Scientist: Which surface of the target does this binder cover?

Colleague: A patch of helices, strands and loops on a nucleotidyltransferase domain-containing protein, mixing hydrophobic and charged side chains. The binder, a 64-residue minibinder, lays two helices across it. All structures and outcomes here are computed, so any statement about binding is a prediction.

Scientist: The target's sequence is: MFQTFCSVISHKLTMKTISRSNIKEQVSFFAQKHKEIIAVYLFGSIATGRNKLDSDIDIAIMVNIKVSGLTRIAWETRLSELTGKDVDLIIFGQSGALLRHQILKYGKLLYEKDFHDRVEQEVRARTEYLDTRCLYQKLAA

The starting binder, our first reference, is: MSPFEKRLRLRAMDDYLEYRIKDLEDILENAGDSLSPDIKSIITRVLRRKKKRRRRIRRELAAQ

Computed backbone of the complex, before any changes:
Amino acid sequence: MFQTFCSVISHKLTMKTISRSNIKEQVSFFAQKHKEIIAVYLFGSIATGRNKLDSDIDIAIMVNIKVSGLTRIAWETRLSELTGKDVDLIIFGQSGALLRHQILKYGKLLYEKDFHDRVEQEVRARTEYLDTRCLYQKLAA
Amino acid sequence: MSPFEKRLRLRAMDDYLEYRIKDLEDILENAGDSLSPDIKSIITRVLRRKKKRRRRIRRELAAQ
Repeated sequence: MFQTFCSVISHKLTMKTISRSNIKEQVSFFAQKHKEIIAVYLFGSIATGRNKLDSDIDIAIMVNIKVSGLTRIAWETRLSELTGKDVDLIIFGQSGALLRHQILKYGKLLYEKDFHDRVEQEVRARTEYLDTRCLYQKLAA
Repeated sequence: MSPFEKRLRLRAMDDYLEYRIKDLEDILENAGDSLSPDIKSIITRVLRRKKKRRRRIRRELAAQ
């Protein structure tokens, strides 16, 4: 009992002190069990280091196949359980160009299984965003 | 992050949550009879949370 009590206290202090580090470990453990996951990003207020009462975290997952609606719900629920936070899961390739740009600019890479697939998806996302921005700049000229 | 880019992030998340809410509502409507009560309960809870978050985001956007 005494050793179990000390272990629980140490675990809680470690989680508080390195909460972003714990999220990375929890996400990596989750992602390793799913071969279709090639990369995971953390973004939103916790990625930017803001210390507000906002409990929501945003996790973006790159996949090499399409993910069903039920699978998205299952993954989101499991990640919420693992992190102890309300998670909004974004499938990177199934999100809009502006959101993908925000993820790439302000997000933090937590997990990478396949460097080449990740870079390919990033390049595609950046190209699609720049095409939209180019049109906007022409209209504003 | 600038106020303008923070506003862009909030708009992107609002659009994403709108998409996700519609998708979840469609799942309940179209596949509801084939879903177990536990899965329907999870989807309903997730949907309620996303609607609540979207309201917070929209209030923040309106205050800008």

Each step edits the reference, the best design so far. What comes of changing the binder's Tyr16 to Trp and Ile42 to Ala?

Colleague: Tyr16, in the first helix, hydrogen-bonds to the target's Arg72 and Leu89 backbone and packs against Ile90 and Leu99. Ile42, in the second, grazes Ile73 and Thr77. The pair ranks far worse. Trp16 rests on Asp88, Ile90 and Leu99 without either hydrogen bond, and Ala42 makes no steady contact. Either loss could be responsible.

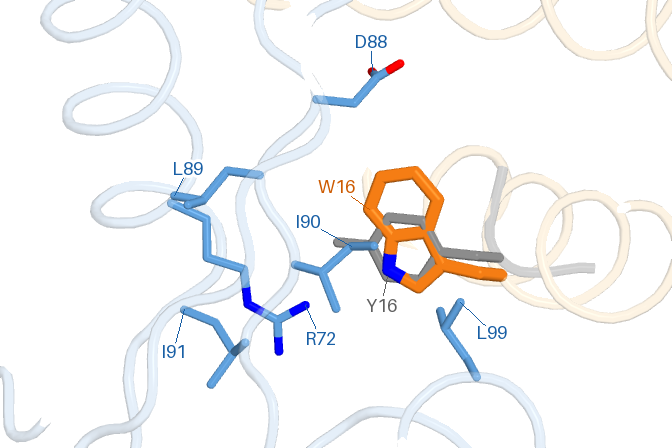
Tyr16 to Trp near the target's Arg72, Leu89 and Ile90, with the old side chain gray, the new one orange and target residues blue. Each close-up shows one of several predicted models, with close polar atoms joined by dashes; some don't hold up in repeat predictions, and the text doesn't count them.

Scientist: And Tyr16 to Trp with Asp23 to Gln?

Colleague: Asp23, in the first helix, has no steady partner. The modelled interface deteriorates. Trp16 keeps the Leu89 backbone bond and Gln23 hydrogen-bonds to the target's Arg72, but removing a negative charge near that arginine may be costly.

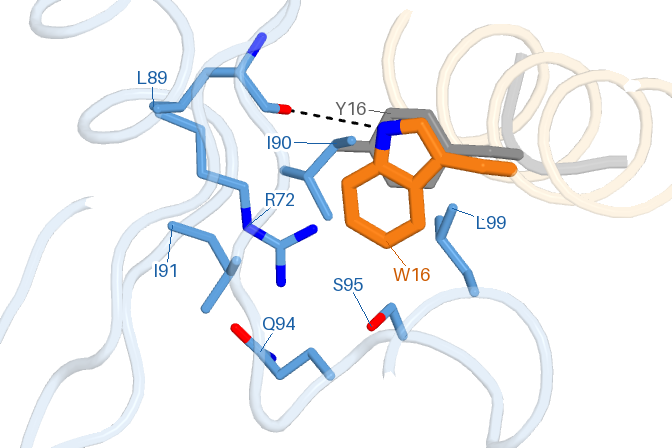
Tyr16 to Trp beside the target's Leu89, Ile90, Ser95 and Leu99.

Scientist: What about Tyr16 to Trp with Arg20 to Met?

Colleague: Arg20, in the first helix, lies against the target's Arg72, positive beside positive. This step ranks about the same. Met20 keeps the packing without the repulsion, and the binder's Asp23 forms a salt bridge with Arg72. However, binder positions 16 and 19 lose their hydrogen bonds to it, perhaps cancelling the gain.

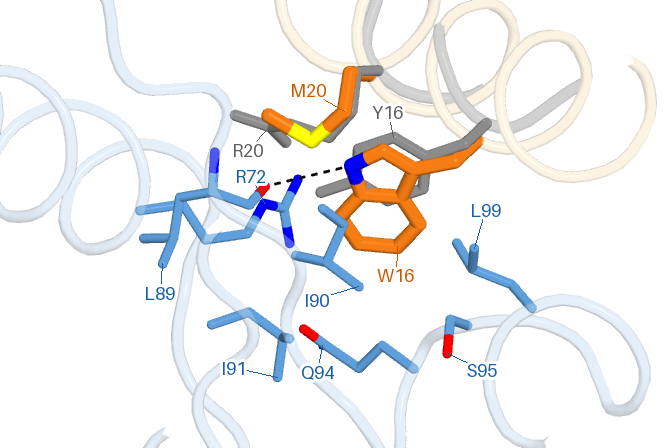
Tyr16 to Trp and Arg20 to Met, with the target's Arg72, Ile90 and Leu99.

Scientist: Suppose Tyr16 to Trp comes with Arg9 to Pro.

Colleague: Arg9 sits in the first helix, near the target's similarly charged Arg50. The calculation disfavors this pair. Pro9 touches the target's Gln102, but the binder's Met1 and Glu5 let go of Tyr106, and Glu5 of Lys105. Proline lacks a backbone hydrogen-bond donor and probably distorts this end of the helix.

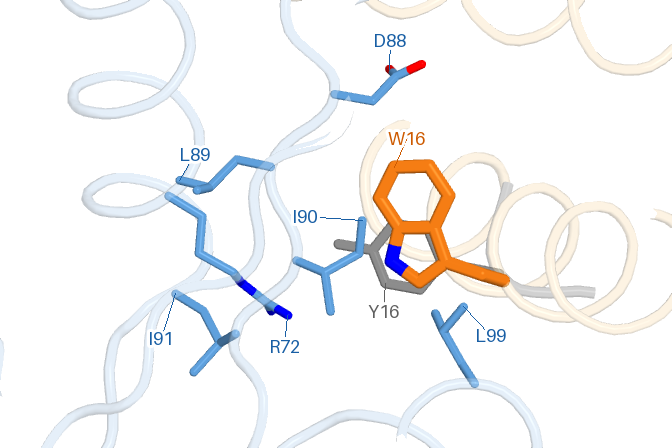
Tyr16 to Trp among the target's Asp88, Leu89, Ile90 and Leu99.

Scientist: And Tyr16 to Trp with Val46 to Asp?

Colleague: Val46, in the second helix, only brushes the target's Glu76 and Thr77. The design ranks better and becomes the reference. Trp16 spreads over Asp88, Leu89, Ile90 and Leu99, while Asp46 sits near the negative Glu76 and Asp88, so the contacts don't readily explain the gain. Trp16 also appears in poorer designs, which suggests its companion matters.

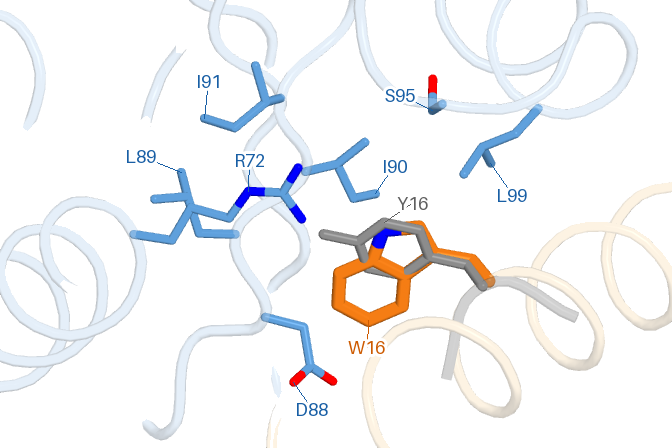
Tyr16 to Trp, shown with the target's Asp88, Leu89, Ile90 and Leu99.

Scientist: From there, what do Asp15 to Glu and Ile43 to Thr do?

Colleague: Asp15, in the first helix, has no steady contact; Ile43, in the second, packs against the target's Ile73. The ranking holds roughly level, so the reference stays. Glu15 remains unengaged and Thr43 still meets Ile73, suggesting that a smaller branched side chain can serve.

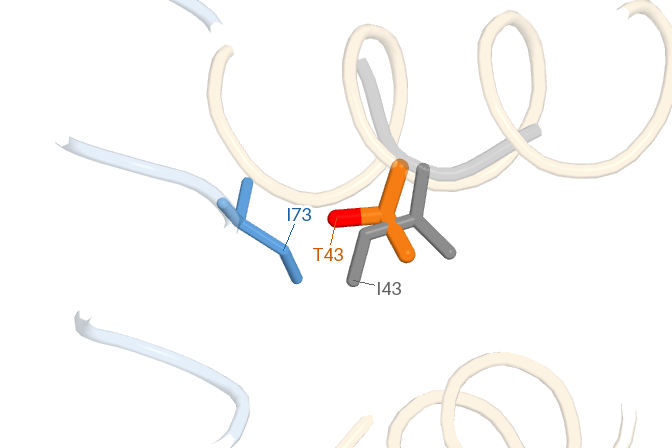
Ile43 to Thr next to the target's Ile73.

Scientist: How about Arg9 to Asn with Arg53 to Phe?

Colleague: In this reference Arg9 leans on the target's Phe43, and Arg53, in the second helix, forms salt bridges with Asp56, Asp58 and Asp88. The pair is strongly disfavored, and the binder can't be placed reliably. Phenylalanine offers those aspartates no charge, a likely cause, though Asn9 may contribute.

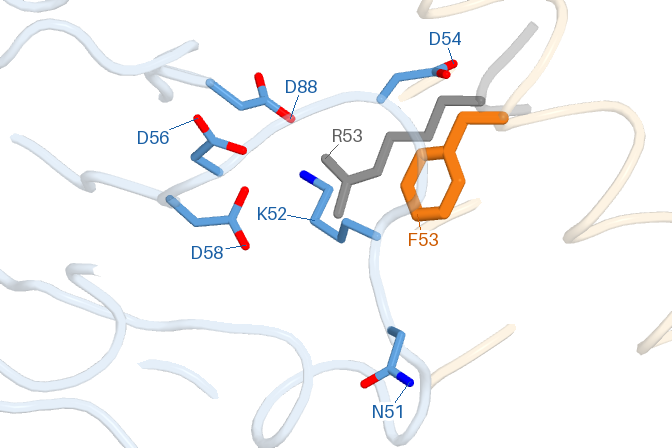
Arg53 to Phe near the target's Asp56, Asp58 and Asp88.

Scientist: And Phe4 to Met with Arg53 to Gln?

Colleague: Phe4, early in the first helix, touches the target's Ala140, while Arg53 holds the aspartates. The design ranks far worse, with an uncertain placement. Glutamine is polar but neutral, so both replacements suggest that position 53 needs its charge, although neither comes alone.

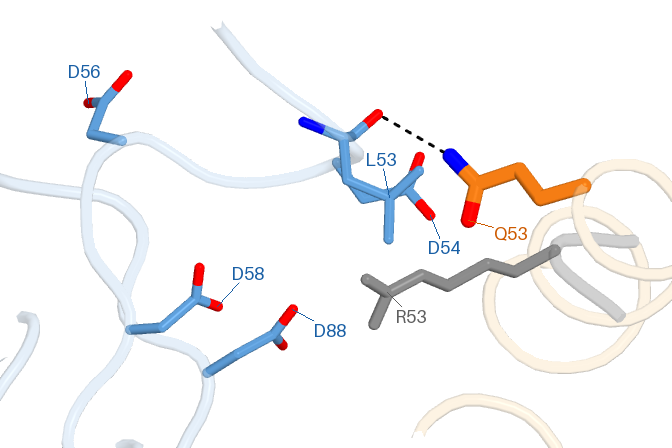
Arg53 to Gln, with the target's Asp56, Asp58 and Asp88.

Scientist: What happens with Glu5 to Leu and Ile27 to Ser?

Colleague: Both are in the first helix. Glu5 pairs with the target's Lys105 and hydrogen-bonds to Tyr106, and Ile27 covers Gly69. The modelled interface deteriorates sharply, leaving no dependable arrangement to inspect. Leucine can't make those polar bonds, and serine may be too small to cover the flat surface at glycine; either could matter.

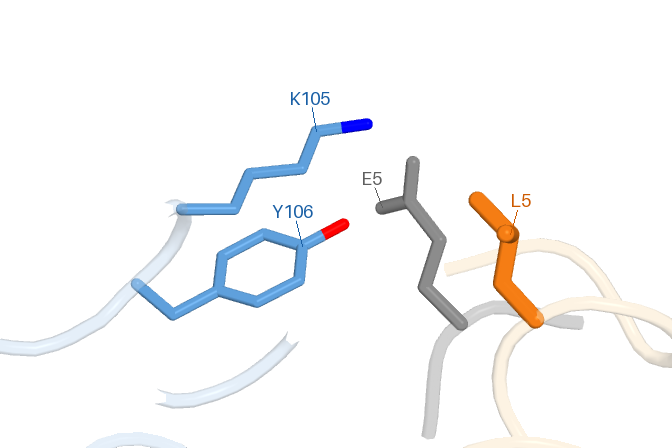
Glu5 to Leu beside the target's Lys105 and Tyr106.

Scientist: Take Arg7 to Ile with Arg49 to Lys.

Colleague: Arg7, in the first helix, hydrogen-bonds to the target's Ala140 backbone. Arg49, in the second, bridges to Asp56, Glu76 and Asp88, packs against Asp86 and bonds to the Val87 backbone. These edits rank far worse. Ile7 only packs on Ala140, and Lys49 loses Glu76 and Val87. Lysine's single amino group probably can't replace arginine's broad, branched tip.

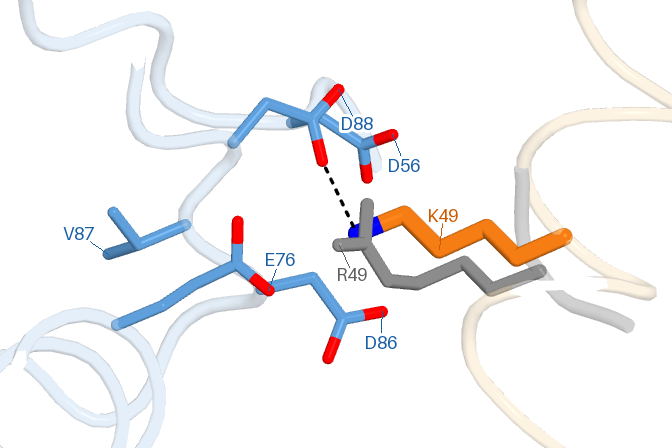
Arg49 to Lys among the target's Asp56, Glu76, Val87 and Asp88.

Scientist: What of Glu5 to Val and Arg9 to Tyr?

Colleague: Glu5 engages the target's Lys105 and Tyr106, and Arg9 its Phe43. The calculation has no real preference. Val5 retains only packing on Tyr106, while Tyr9 lies against Phe43 and Gly44 and hydrogen-bonds to Asp58. Glu5's charge thus seems dispensable here, casting more suspicion on Ser27 in the earlier pair.

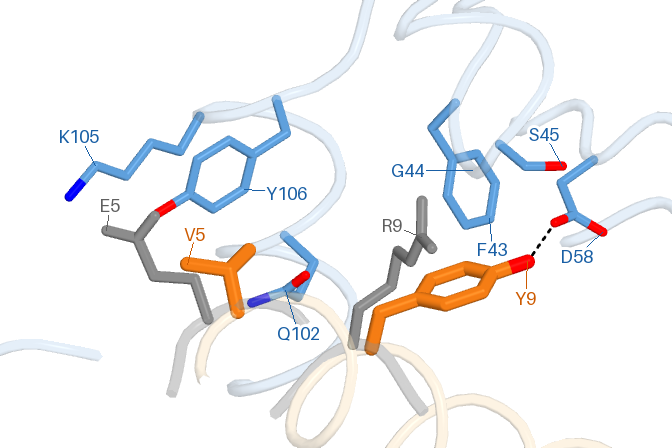
Arg9 to Tyr and Glu5 to Val, with the target's Phe43, Asp58 and Tyr106.

Scientist: And Leu8 to Met with Met13 to Tyr?

Colleague: Along the first helix, Leu8 packs against the target's Leu98 and Ala140, and Met13 lightly touches Phe43, Asp58, Ile90 and Leu99. The calculation heavily disfavors the pair and finds no convincing placement. A rigid ring may not fit where methionine bends, though the edit at position 8 could also be responsible.

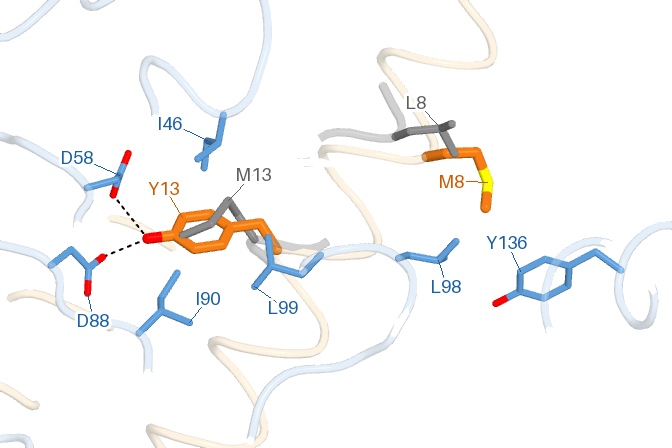
Met13 to Tyr and Leu8 to Met near the target's Ile90, Leu98 and Leu99.

Scientist: How do Arg7 to Gln and Arg11 to Phe fare?

Colleague: These first-helix arginines hydrogen-bond to the target's backbone, at Ala140 and Leu139 respectively. The ranking barely moves. Neither replacement keeps a steady contact, so those bonds to the target's tail probably add little.

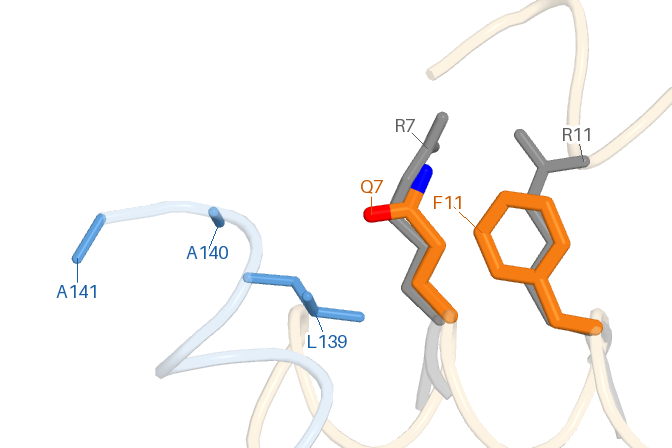
Arg11 to Phe and Arg7 to Gln by the target's Leu139 and Ala140.

Scientist: And Arg7 to Lys with Arg9 to Tyr?

Colleague: The old residues meet the target's Ala140 and Phe43, respectively. The modelled interface is essentially unchanged in rank. Lys7 has no lasting partner, and Tyr9 again reaches Phe43, Gly44 and Asp58. Both positions appear to allow some variety.

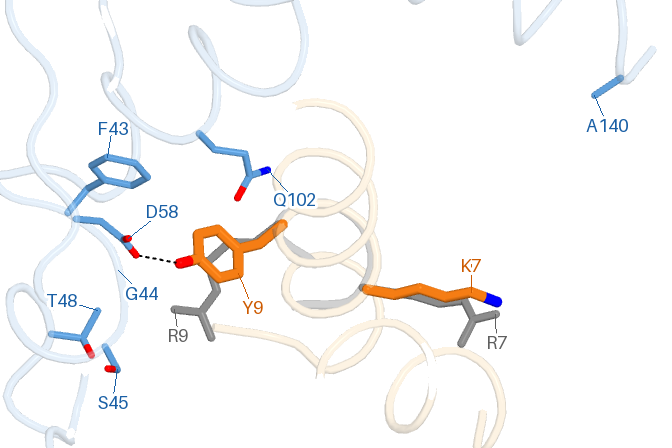
Arg9 to Tyr and Arg7 to Lys, with the target's Phe43, Gly44, Asp58 and Ala140.

Scientist: What about Ile42 to Val and Arg49 to Gln?

Colleague: Ile42 skims the target's Ile73 and Thr77, while Arg49 ties together Asp56, Glu76, Asp88 and the Val87 backbone. This step ranks far worse. Val42 just reaches Thr77, and Gln49 holds nothing steadily. Together with the lysine result, that points to arginine at 49, although both steps that shrink Ile42 also fare badly.

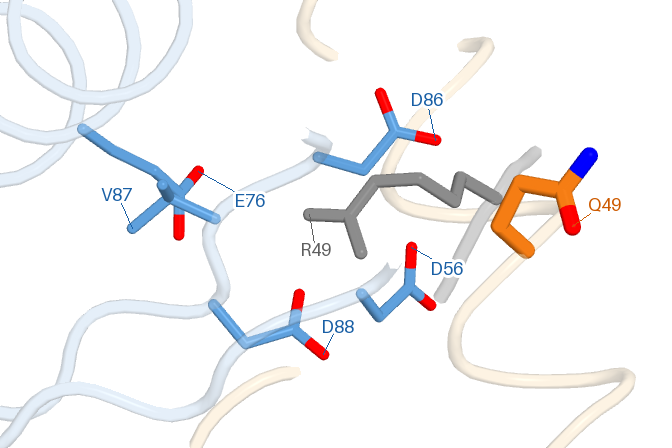
Arg49 to Gln near the target's Asp56, Glu76, Val87 and Asp88.

Scientist: Suppose Asp15 to Glu comes with Arg20 to Met.

Colleague: Asp15 has no steady partner, and Arg20 still presses its charge against the target's Arg72. The modelled interface improves, making this the reference. Glu15 stays free and Met20 packs on Arg72, which now forms a salt bridge with the binder's Asp46, though it also nears the binder's Lys50. Removing repulsion may allow that bridge, which would explain why Met20 brings no gain in the earlier design lacking Asp46. Still, neither edit is isolated.

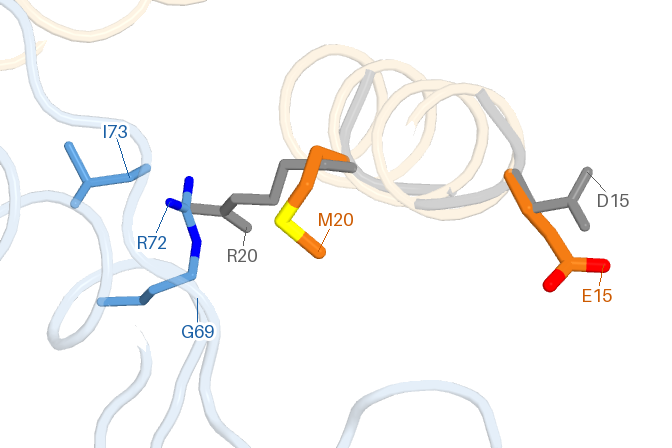
Arg20 to Met and Asp15 to Glu, with the target's Gly69, Arg72 and Ile73.

Scientist: And from there, Arg7 to Lys with Asp23 to Gln?

Colleague: Arg7 now has no steady contact, and Asp23 grazes the target's Gly69. The pair ranks worse. Lys7 stays free, and Gln23 packs on Gly69 and hydrogen-bonds to Arg72, but the binder's Trp16 shifts off Asp88 and its Ile43 leaves Ile73. Both designs with Gln23 are disfavored, hinting that a negative charge suits this spot.

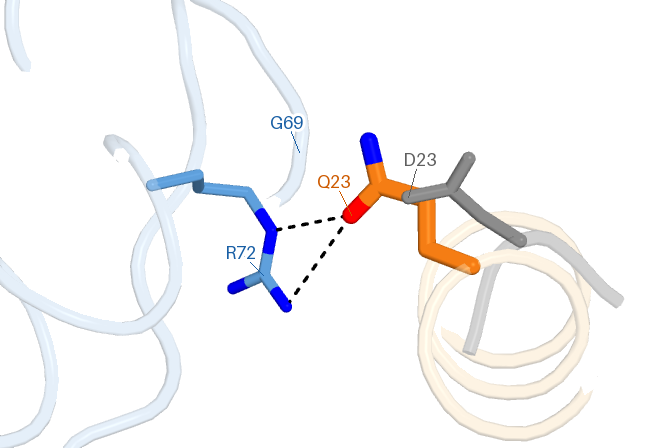
Asp23 to Gln beside the target's Gly69 and Arg72.

Scientist: Which design is best overall?

Colleague: The one carrying Asp15 to Glu, Tyr16 to Trp, Arg20 to Met and Val46 to Asp. It ranks better than the start, and its interface is predicted with confidence.

Its sequence is: MSPFEKRLRLRAMDEWLEYMIKDLEDILENAGDSLSPDIKSIITRDLRRKKKRRRRIRRELAAQ

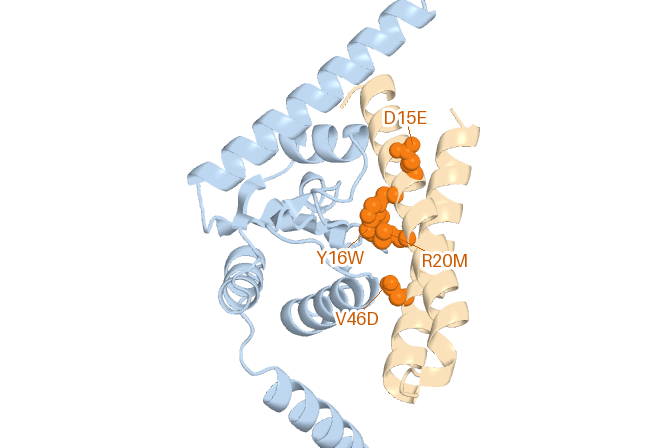
The final complex, with the target pale blue, the binder pale orange and side chains that differ from the start as orange spheres.

Scientist: So what does this target want from a binder?

Colleague: The predictions favor arginines at binder positions 49 and 53, facing the target's acidic cluster of Asp56, Asp58, Glu76 and Asp88. Around the target's Arg72, they favor neutral Met20 together with Asp46, and keeping Asp23. The best design also has hydrophobic binder residues over the remaining surface: Leu8, Ala12, Met13 and Trp16 across the target's Phe43, Ile90, Leu98 and Leu99, and Leu24, Ile27 and Ile43 over its Gly69 and Ile73. Binder positions 7, 11 and 15 look more forgiving.

Since the edits come in pairs, the cautions are inferences. The calculation disfavors designs that replace either key arginine, even with lysine at 49, or that put proline at 9, a bulky ring at 13, glutamine at 23 or smaller side chains at 27 and 42.